The target was a DUF2147 domain-containing protein from Roseobacteraceae.

Target sequence, possibly a single domain: MKRILILSLASLFYTGAAMADPALGLWKTEVDDGAYAHVEISPCGANVCGTIVQTFNDSGEYNSPNKGKQIVRAMSPKGEGAYEGKVWRPSNDKIYFGKMQVGGKKLTLKGCVAGGLLCASQKWTKIN

Starting nanobody, numbered sequentially along the chain: QVQLQESGGGLVQAGGSLRLSCAASGSDFNIVQQDWDRQAPGKQRELVATIYGPIITNYADSVKGRFTISRDNAKNTVYLQMNSLKPEDTAVYYCNAIKFLNKNNFGFYWGQGTQVTVSS

Computed backbone of the complex, before any changes:
């Protein structure tokens, strides 16, 4: 009797890495000009990026031309829930130097000018 | 109330040069930063060059060494000198101004854009 050699490919389950980055997940933005978004923050290389996945106004969910675009771009972790990178502001189509501070279910997102000295901010809340 | 007008775009062969101008009119008190952005078809808007203060500049990696941003305060005009142009530089170029309004609040102003087309 010939024994059949079964080569099993063990599936590598990636665990633990998602828990190390507190920015990951789905976030609700502030209301701006009667609308708000859900933004998914996910890994992008060694950084995190945030993509508009849903948009809402007074009538409920709608299809913004900004869906699929990145508000949070290449945010590099700086320790203690701080991140630096770029922020795209949809209302004026402007890219700023970005700072992000995550603490629990709160996220402060800043768009900055003058080398980071002058900033405007929004507060996002984690969904779930 | 800042109004911005870009000029100096056009068609140029690869390796050529263009100088874009961004003339500002109206109130320009508390302008803290001025930028050039660009948008190529099917791509996201890209920050190209930044100027704040008299001499502080920053550039996208794709244009560093080829493009120079400058400001003439007497004319309220920002320039983008573009040298060694490549077909990949083809885009609409926008100038921006960021005005300080109050603590943590900015006004932002932009022009209509000027087309730059670089042929091979």
């Amino acid at each position: 009797m010939k024994r059949i050699l079964i080569l099993s490919l063990a599936s590598l389950f990636y665990t633990g890495a998602a828990m190390a980055d507190p920015a990951l997940g789905l976030w609700k933005t502030e209301v701006d000009d009667g609308a708000y978004a859900h933004v998914e923050i996910s890994p992008c290389g060694a950084n995190v990026c945030g993509t508009i996945v849903q948009t809402f106004n007074d009538s409920g969910e709608y299809n913004s031309p900004n869906k699929g675009k990145q508000i949070v771009r290449a945010m590099s972790p700086k320790g203690e829930g701080a991140y630096e990178g770029k922020v795209w502001r949809p209302s004026n189509d402007k890219i700023y130097f970005g700072k992000m501070q995550v603490g629990g279910k709160k996220l402060t997102l800043k768009g900055c000018v003058a080398g980071g000295l002058l900033c405007a901010s929004q507060k996002w809340t984690k969904i779930n | 109330q800042v109004q911005l007008q870009e000029s100096g775009g056009g068609l140029v062969q690869a390796g050529g040069s263009l100088r874009l101008s961004c003339a500002a009119s109206g109130s320009d008190f508390n302008i803290v930063q001025q930028d050039w952005d660009r948008q190529a078809p099917g791509k996201q808007r890209e920050l190209v060059a930044t100027i704040y203060g008299p001499i502080i500049t920053n550039y996208a990696d794709s244009v560093k060494g080829r493009f120079t941003i400058s400001r003439d305060n007497a004319k309220n005009t920002v320039y983008l000198q573009m040298n060694s142009l490549k077909p990949e530089d083809t885009a609409v170029y926008y100038c921006n101004a960021i005005k300080f309004l109050n603590k943590n609040n900015f006004g932002f102003y932009w022009g209509q854009g000027t087309q730059v087309t670089v042929s091979s």

All structures and binding outcomes described here were predicted by computation, not measured.

## Mutant 1: Positions 35, 52 and 106

The binder edits Asp35→Gln, Tyr52→Leu and Phe106→Trp together ranked lower than the starting design, which remained the current lead. Asp35 in CDR1 had formed a salt bridge with target Lys94, Tyr52 in CDR2 had rested on target Ala114 and Gly115, and Phe106 in CDR3 had covered target Val113, Leu118, Cys119 and Ala120. The mutant could not be placed reliably, and no single edit could be blamed.

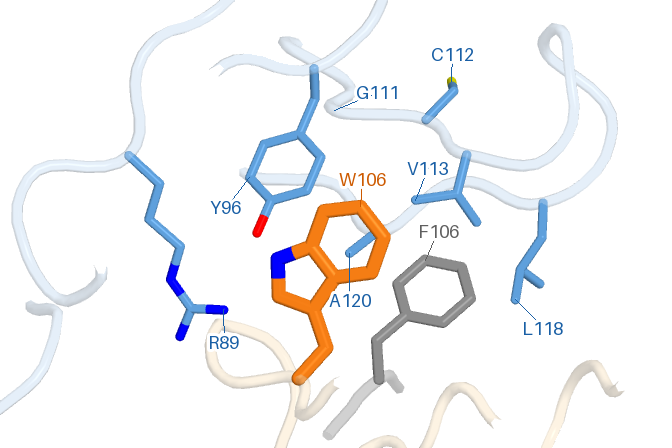
Phe106→Trp near Tyr96, Val113, Leu118 and Ala120, with the old side chain gray, the new one orange and target residues blue. The close-ups each come from a single predicted structure, whose polar contacts are dashed; only those that persist from model to model count as bonds in the text.

## Mutant 2: Position 31

Ile31→Phe, in CDR1, was disfavored by the calculation. The isoleucine had made no consistent contact with the target, and the mutant's binding mode was uncertain, so the contacts offered no explanation.

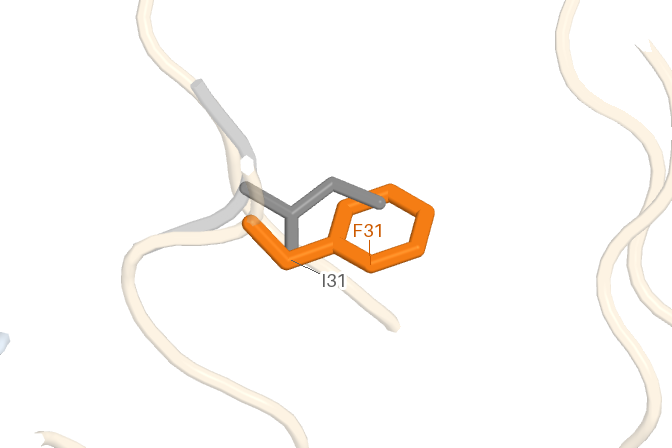
Ile31→Phe overlaid on the earlier pose, with no target residue close enough to show.

## Mutant 3: Position 35

On its own, Asp35→Leu scored below the current lead. No dependable pose emerged, but leucine cannot replace the salt bridge to target Lys94. Losing the countercharge beside that lysine was a likely cost, and glutamine would have shared it in mutant 1.

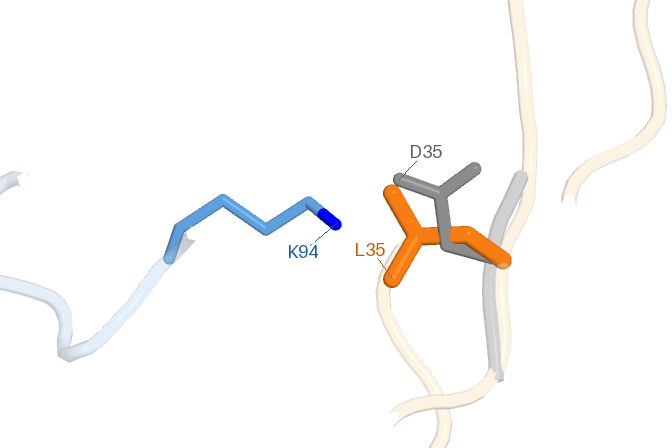
Asp35→Leu beside target Lys94, overlaid on the earlier pose.

## Mutant 4: Position 106

Phe106→Tyr ranked lower and left the complex poorly defined. The edit added only a hydroxyl to a ring lying on the largely nonpolar patch around target Val113 and Leu118. That patch may have lacked the room or the hydrogen-bonding partner that a buried hydroxyl needs.

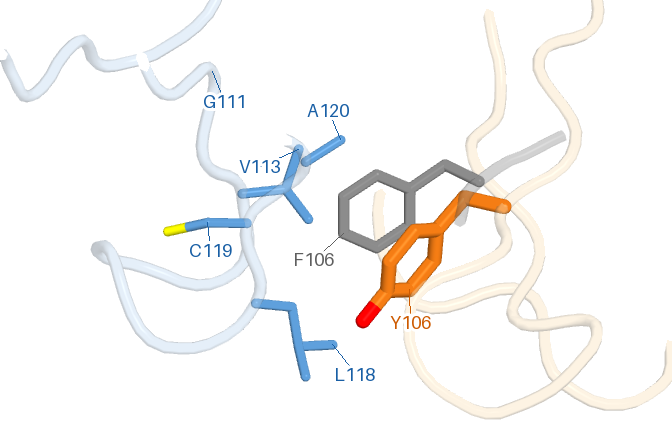
Phe106→Tyr overlaid on the earlier pose, near target Gly111, Val113, Leu118, Cys119 and Ala120.

## Mutant 5: Position 52

The calculation disfavored Tyr52→Ile and gave it no settled pose. Target Ala114 and Gly115 have little side chain to offer, which leaves their backbone accessible. A flat ring probably lay against that surface better than a branched aliphatic group could.

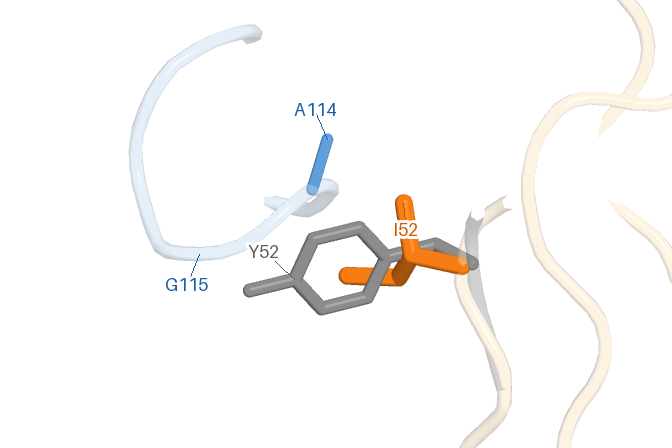
Tyr52→Ile overlaid on the earlier pose, beside target Ala114 and Gly115.

## Mutant 6: Position 105

Asn105→Lys, in CDR3, scored above the starting design and became the current lead. The asparagine had not engaged the target steadily, and the lysine only grazed target Ala120. Elsewhere, binder Arg45 gained packing against target Ile95, and binder Ile98 and Trp110 against target Lys94. The benefit therefore seemed indirect, perhaps a change in how the loop settled.

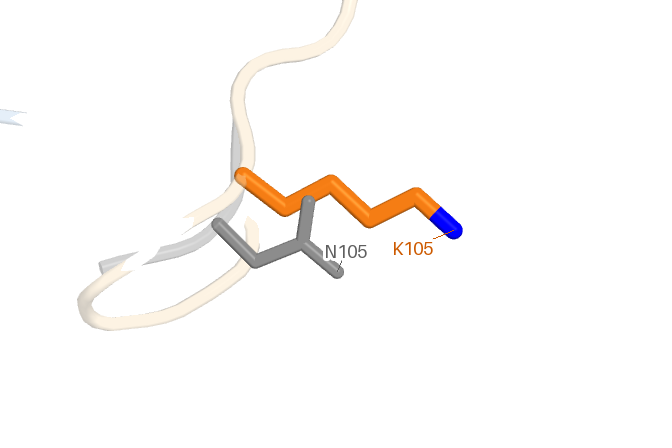
Asn105→Lys, with no target residue near enough to be drawn.

## Mutant 7: Positions 32, 100 and 108

Combining Val32→Leu in CDR1 with Phe100→Tyr and Phe108→Asp in CDR3 produced a mutant that ranked higher, and all three edits were carried forward. Leu32 kept the valine's contact with target Leu118 and also reached Val113, whereas Tyr100 lost the phenylalanine's hold on Leu118. Asp108 traded aromatic packing on target Asn92, Lys94 and Tyr96 for a hydrogen bond to Asn92.

In addition, binder Ile98 now met target Tyr96, and binder Asn104 hydrogen-bonded to the backbone of target Ser121. The gain could be credited only to the combination.

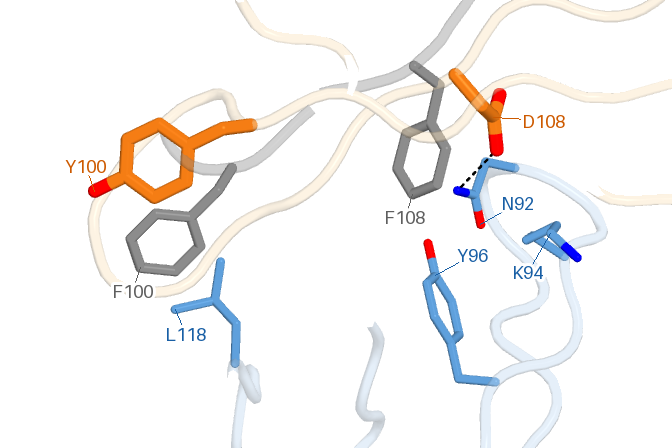
Phe108→Asp and Phe100→Tyr with target Asn92, Lys94, Tyr96 and Leu118.

## Mutant 8: Position 104

With Asn104→His in CDR3, the design scored below the current lead. Asparagine had packed against target Ala120 and bonded to the backbone of Ser121, while histidine merely brushed those residues. The bulkier ring apparently could not reproduce the amide's hydrogen-bond geometry.

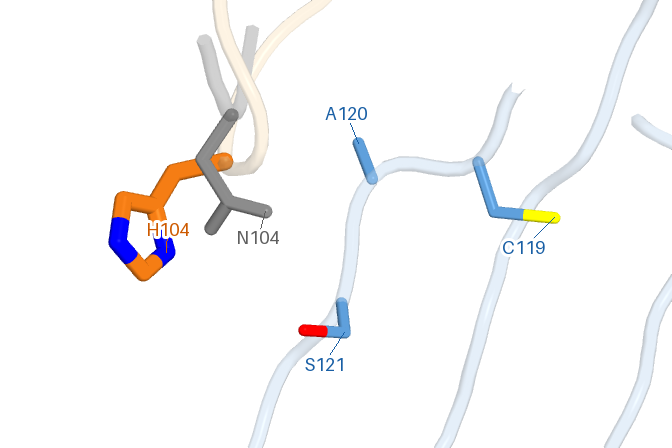
Asn104→His near target Cys119, Ala120 and Ser121.

## Mutant 9: Position 52

Tyr52→Asp ranked far lower, and its placement on the target was unreliable. The edit removed the ring covering target Ala114 and Gly115 and introduced a carboxylate, which is costly to strip of water against uncharged residues. Both changes probably contributed.

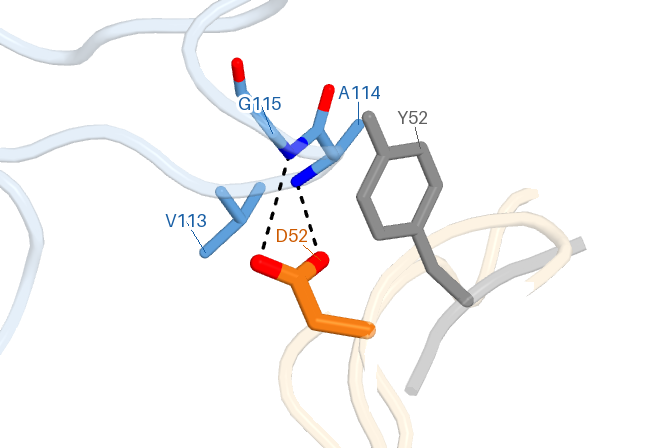
Tyr52→Asp near target Val113, Ala114 and Gly115.

## Mutant 10: Positions 28, 29 and 52

Pairing the CDR1 edits Asp28→Asn and Phe29→Thr with Tyr52→Asp was strongly disfavored by the calculation. Neither CDR1 residue had touched the target consistently, and the mutant had no clear binding mode. Since Tyr52→Asp alone had caused a large drop, little could be concluded about the other edits.

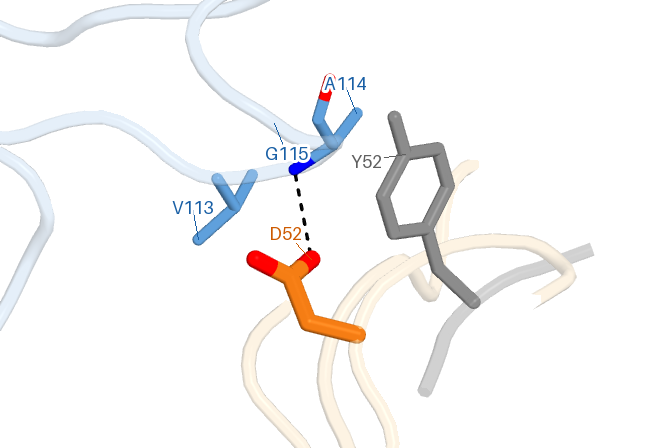
Tyr52→Asp in the triple mutant, with target Val113, Ala114 and Gly115.

## Mutant 11: Position 108

Asp108→Pro was favored by the calculation, and this mutant took over as the current lead. Proline gave up the hydrogen bond to target Asn92 and instead packed against Asn92 and Lys94, while binder Asp35 gained packing on the same lysine. These changes came with losses: binder Gln44 left target Lys69, and binder Asn104 left target Ala120 and Ser121.

The compact ring may have suited the hydrocarbon stem of Lys94, and its restricted backbone may have steadied CDR3. The Ser121 hydrogen bond was evidently dispensable here.

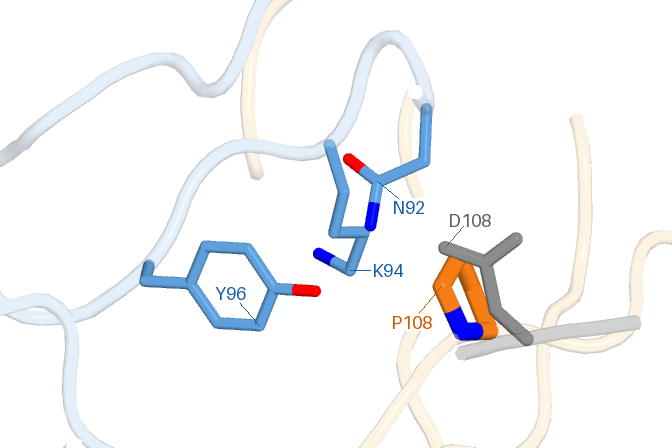
Asp108→Pro near target Asn92, Lys94 and Tyr96.

## Mutant 12: Position 52

Introduced into the Pro108 background, Tyr52→Asp scored far below the current lead. Again no trustworthy pose was found, suggesting that the altered CDR3 had not lessened the need for a ring over target Ala114 and Gly115.

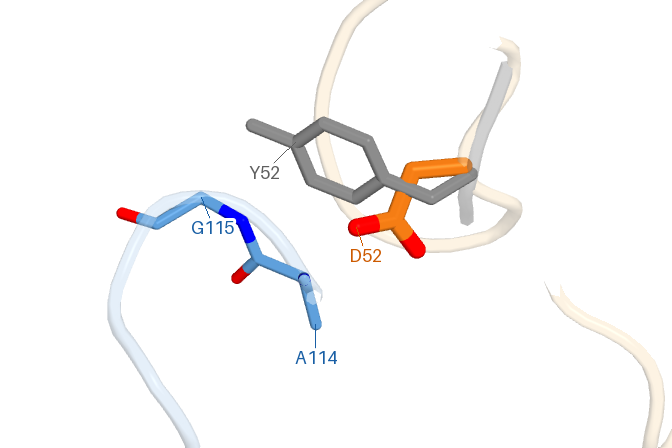
Tyr52→Asp overlaid on the earlier pose, next to target Ala114 and Gly115.

## Mutant 13: Position 106

Phe106→Leu ranked much lower. In the current lead, the phenyl ring spanned target Tyr96, Val113, Leu118, Cys119 and Ala120. The mutant's pose was unresolved, but leucine, although hydrophobic, was probably too small and the wrong shape to cover so broad a patch.

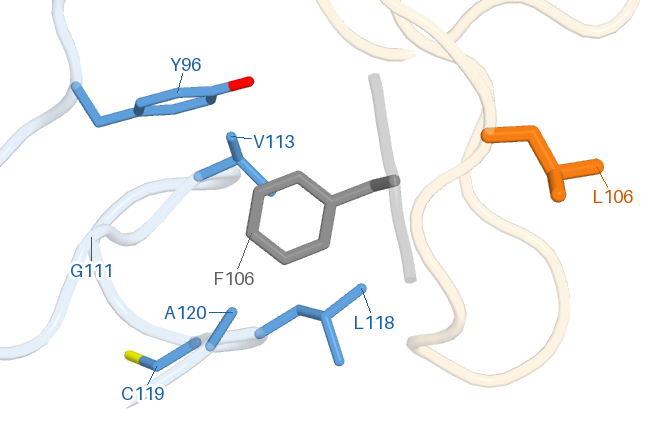
Phe106→Leu overlaid on the earlier pose, among target Tyr96, Val113, Leu118, Cys119 and Ala120.

## Mutant 14: Positions 52, 98 and 108

The calculation strongly disfavored the combination of Tyr52→Asp, Ile98→Leu and Pro108→Asp. The binder shifted, with Asp52 hydrogen-bonding to the backbone of target Ala114, and Asp108 forming a salt bridge with target Arg89 and a hydrogen bond to Ser91. In CDR3, Leu98 kept the isoleucine's contact with target Tyr96 but lost Lys94 and Val113. Binder Gln33 also let go of target Val113 and Ala114.

New polar bonds thus did not appear to compensate for lost packing. Both aspartates had already fared worse than the residues they replaced, so the effect of Leu98 remained unknown.

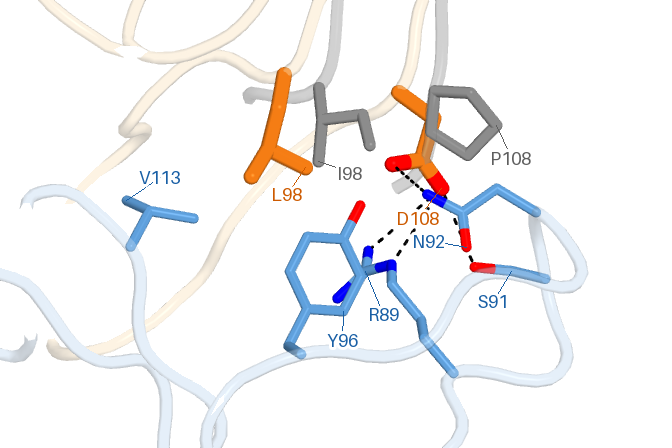
Pro108→Asp and Ile98→Leu near target Arg89, Ser91, Asn92, Tyr96 and Val113, with the old binder laid onto the new pose.

## Mutant 15: Positions 52, 96 and 106

A mutant carrying Tyr52→Ala, Asn96→Asp and Phe106→Gly scored far below the current lead. In a shifted pose, Ala52 retained target Ala114 but not Gly115, and Gly106 made no lasting contact. Binder Asp96, in CDR3, added a salt bridge to target Lys94, on which the asparagine had only packed. Removing both aromatic rings probably outweighed that charge pair, although these edits were not tested separately.

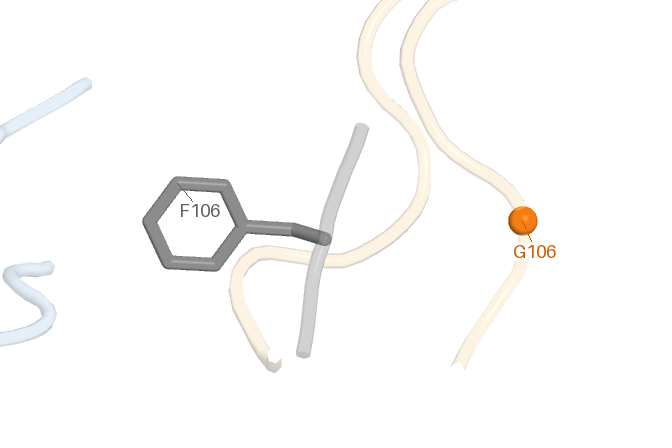
Phe106→Gly with the old binder laid onto the new pose and no target residue close enough to show.

## Mutant 16: Position 106

Phe106→Ile ranked far lower and yielded no credible pose. Like leucine, isoleucine kept the position nonpolar but lacked a flat face for the patch around target Tyr96 and Val113. Taken with the tyrosine result, this suggested a need for both aromatic shape and a nonpolar tip.

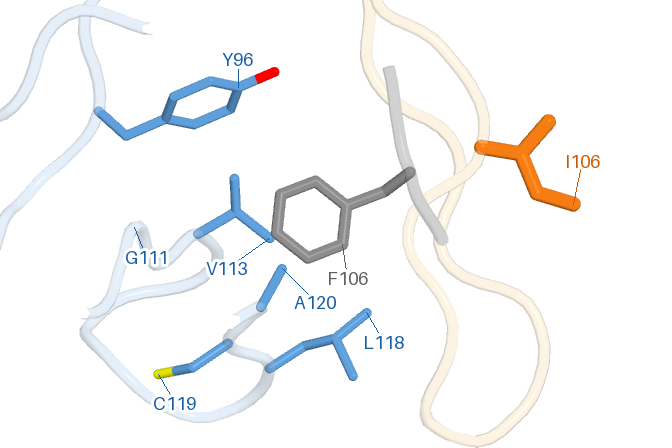
Phe106→Ile overlaid on the earlier pose, near target Tyr96, Gly111, Val113, Leu118 and Ala120.

## Mutant 17: Position 32

The reversion Leu32→Val scored above the current lead and was kept. Leucine had by then been packing on target Val113, whereas valine sat on Leu118, which binder Phe106 no longer touched. Binder Tyr100 gained packing and a backbone-directed hydrogen bond at target Cys119, and binder Lys103 reached target Ala120. The smaller side chain may have let CDR3 settle more closely, hinting that mutant 7 had improved despite its leucine.

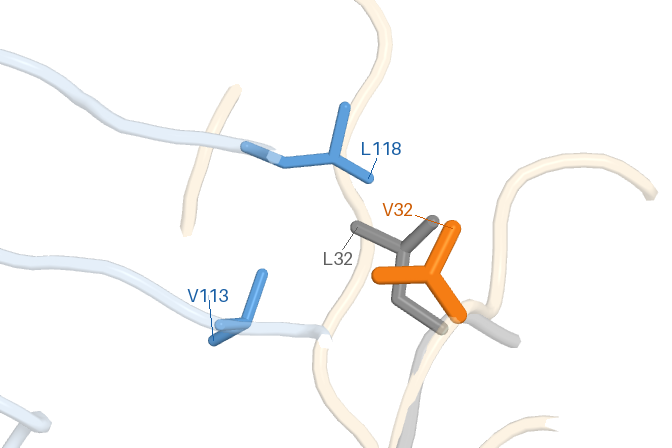
Leu32→Val beside target Val113 and Leu118.

## What the predictions favored

Mutant 17 was the best design overall, ranking far higher than the start with a confidently predicted interface. Its net edits were Phe100→Tyr, Asn105→Lys and Phe108→Pro.

Final sequence: QVQLQESGGGLVQAGGSLRLSCAASGSDFNIVQQDWDRQAPGKQRELVATIYGPIITNYADSVKGRFTISRDNAKNTVYLQMNSLKPEDTAVYYCNAIKYLNKNKFGPYWGQGTQVTVSS

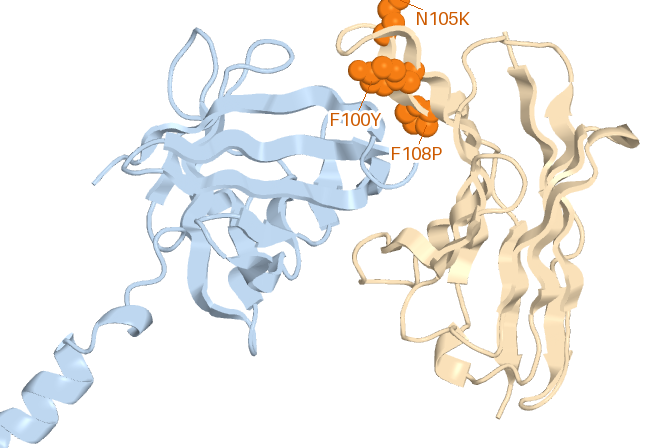
The final complex, with the target pale blue, the binder pale orange and side chains that differ from the start as orange spheres.

The predictions favored aromatic coverage at two sites: binder Phe106 over target Tyr96, Gly111, Val113, Cys119 and Ala120, and binder Tyr52 over target Ala114 and Gly115. Beside them, valine was preferred to leucine at binder position 32, against target Leu118. Binder Gln33 and Tyr100 hydrogen-bonded to the target backbone, although neither was tested alone.

Target Lys94 was the other focus, paired with binder Asp35 and Asp37 and enclosed by binder Asn96, Ile98, Pro108 and Trp110. The calculation preferred an acid at position 35, compact proline over aspartate at 108, and lysine over asparagine at the peripheral position 105. Binder framework residues Gln44, Arg45 and Leu47, never edited, extended the interface, with Arg45 forming a salt bridge to target Asp93.

The edits to avoid, on these predictions, were aliphatic or acidic replacements for Tyr52, smaller side chains or an added hydroxyl at Phe106, loss of the charge at Asp35, and rings at positions 31 and 104.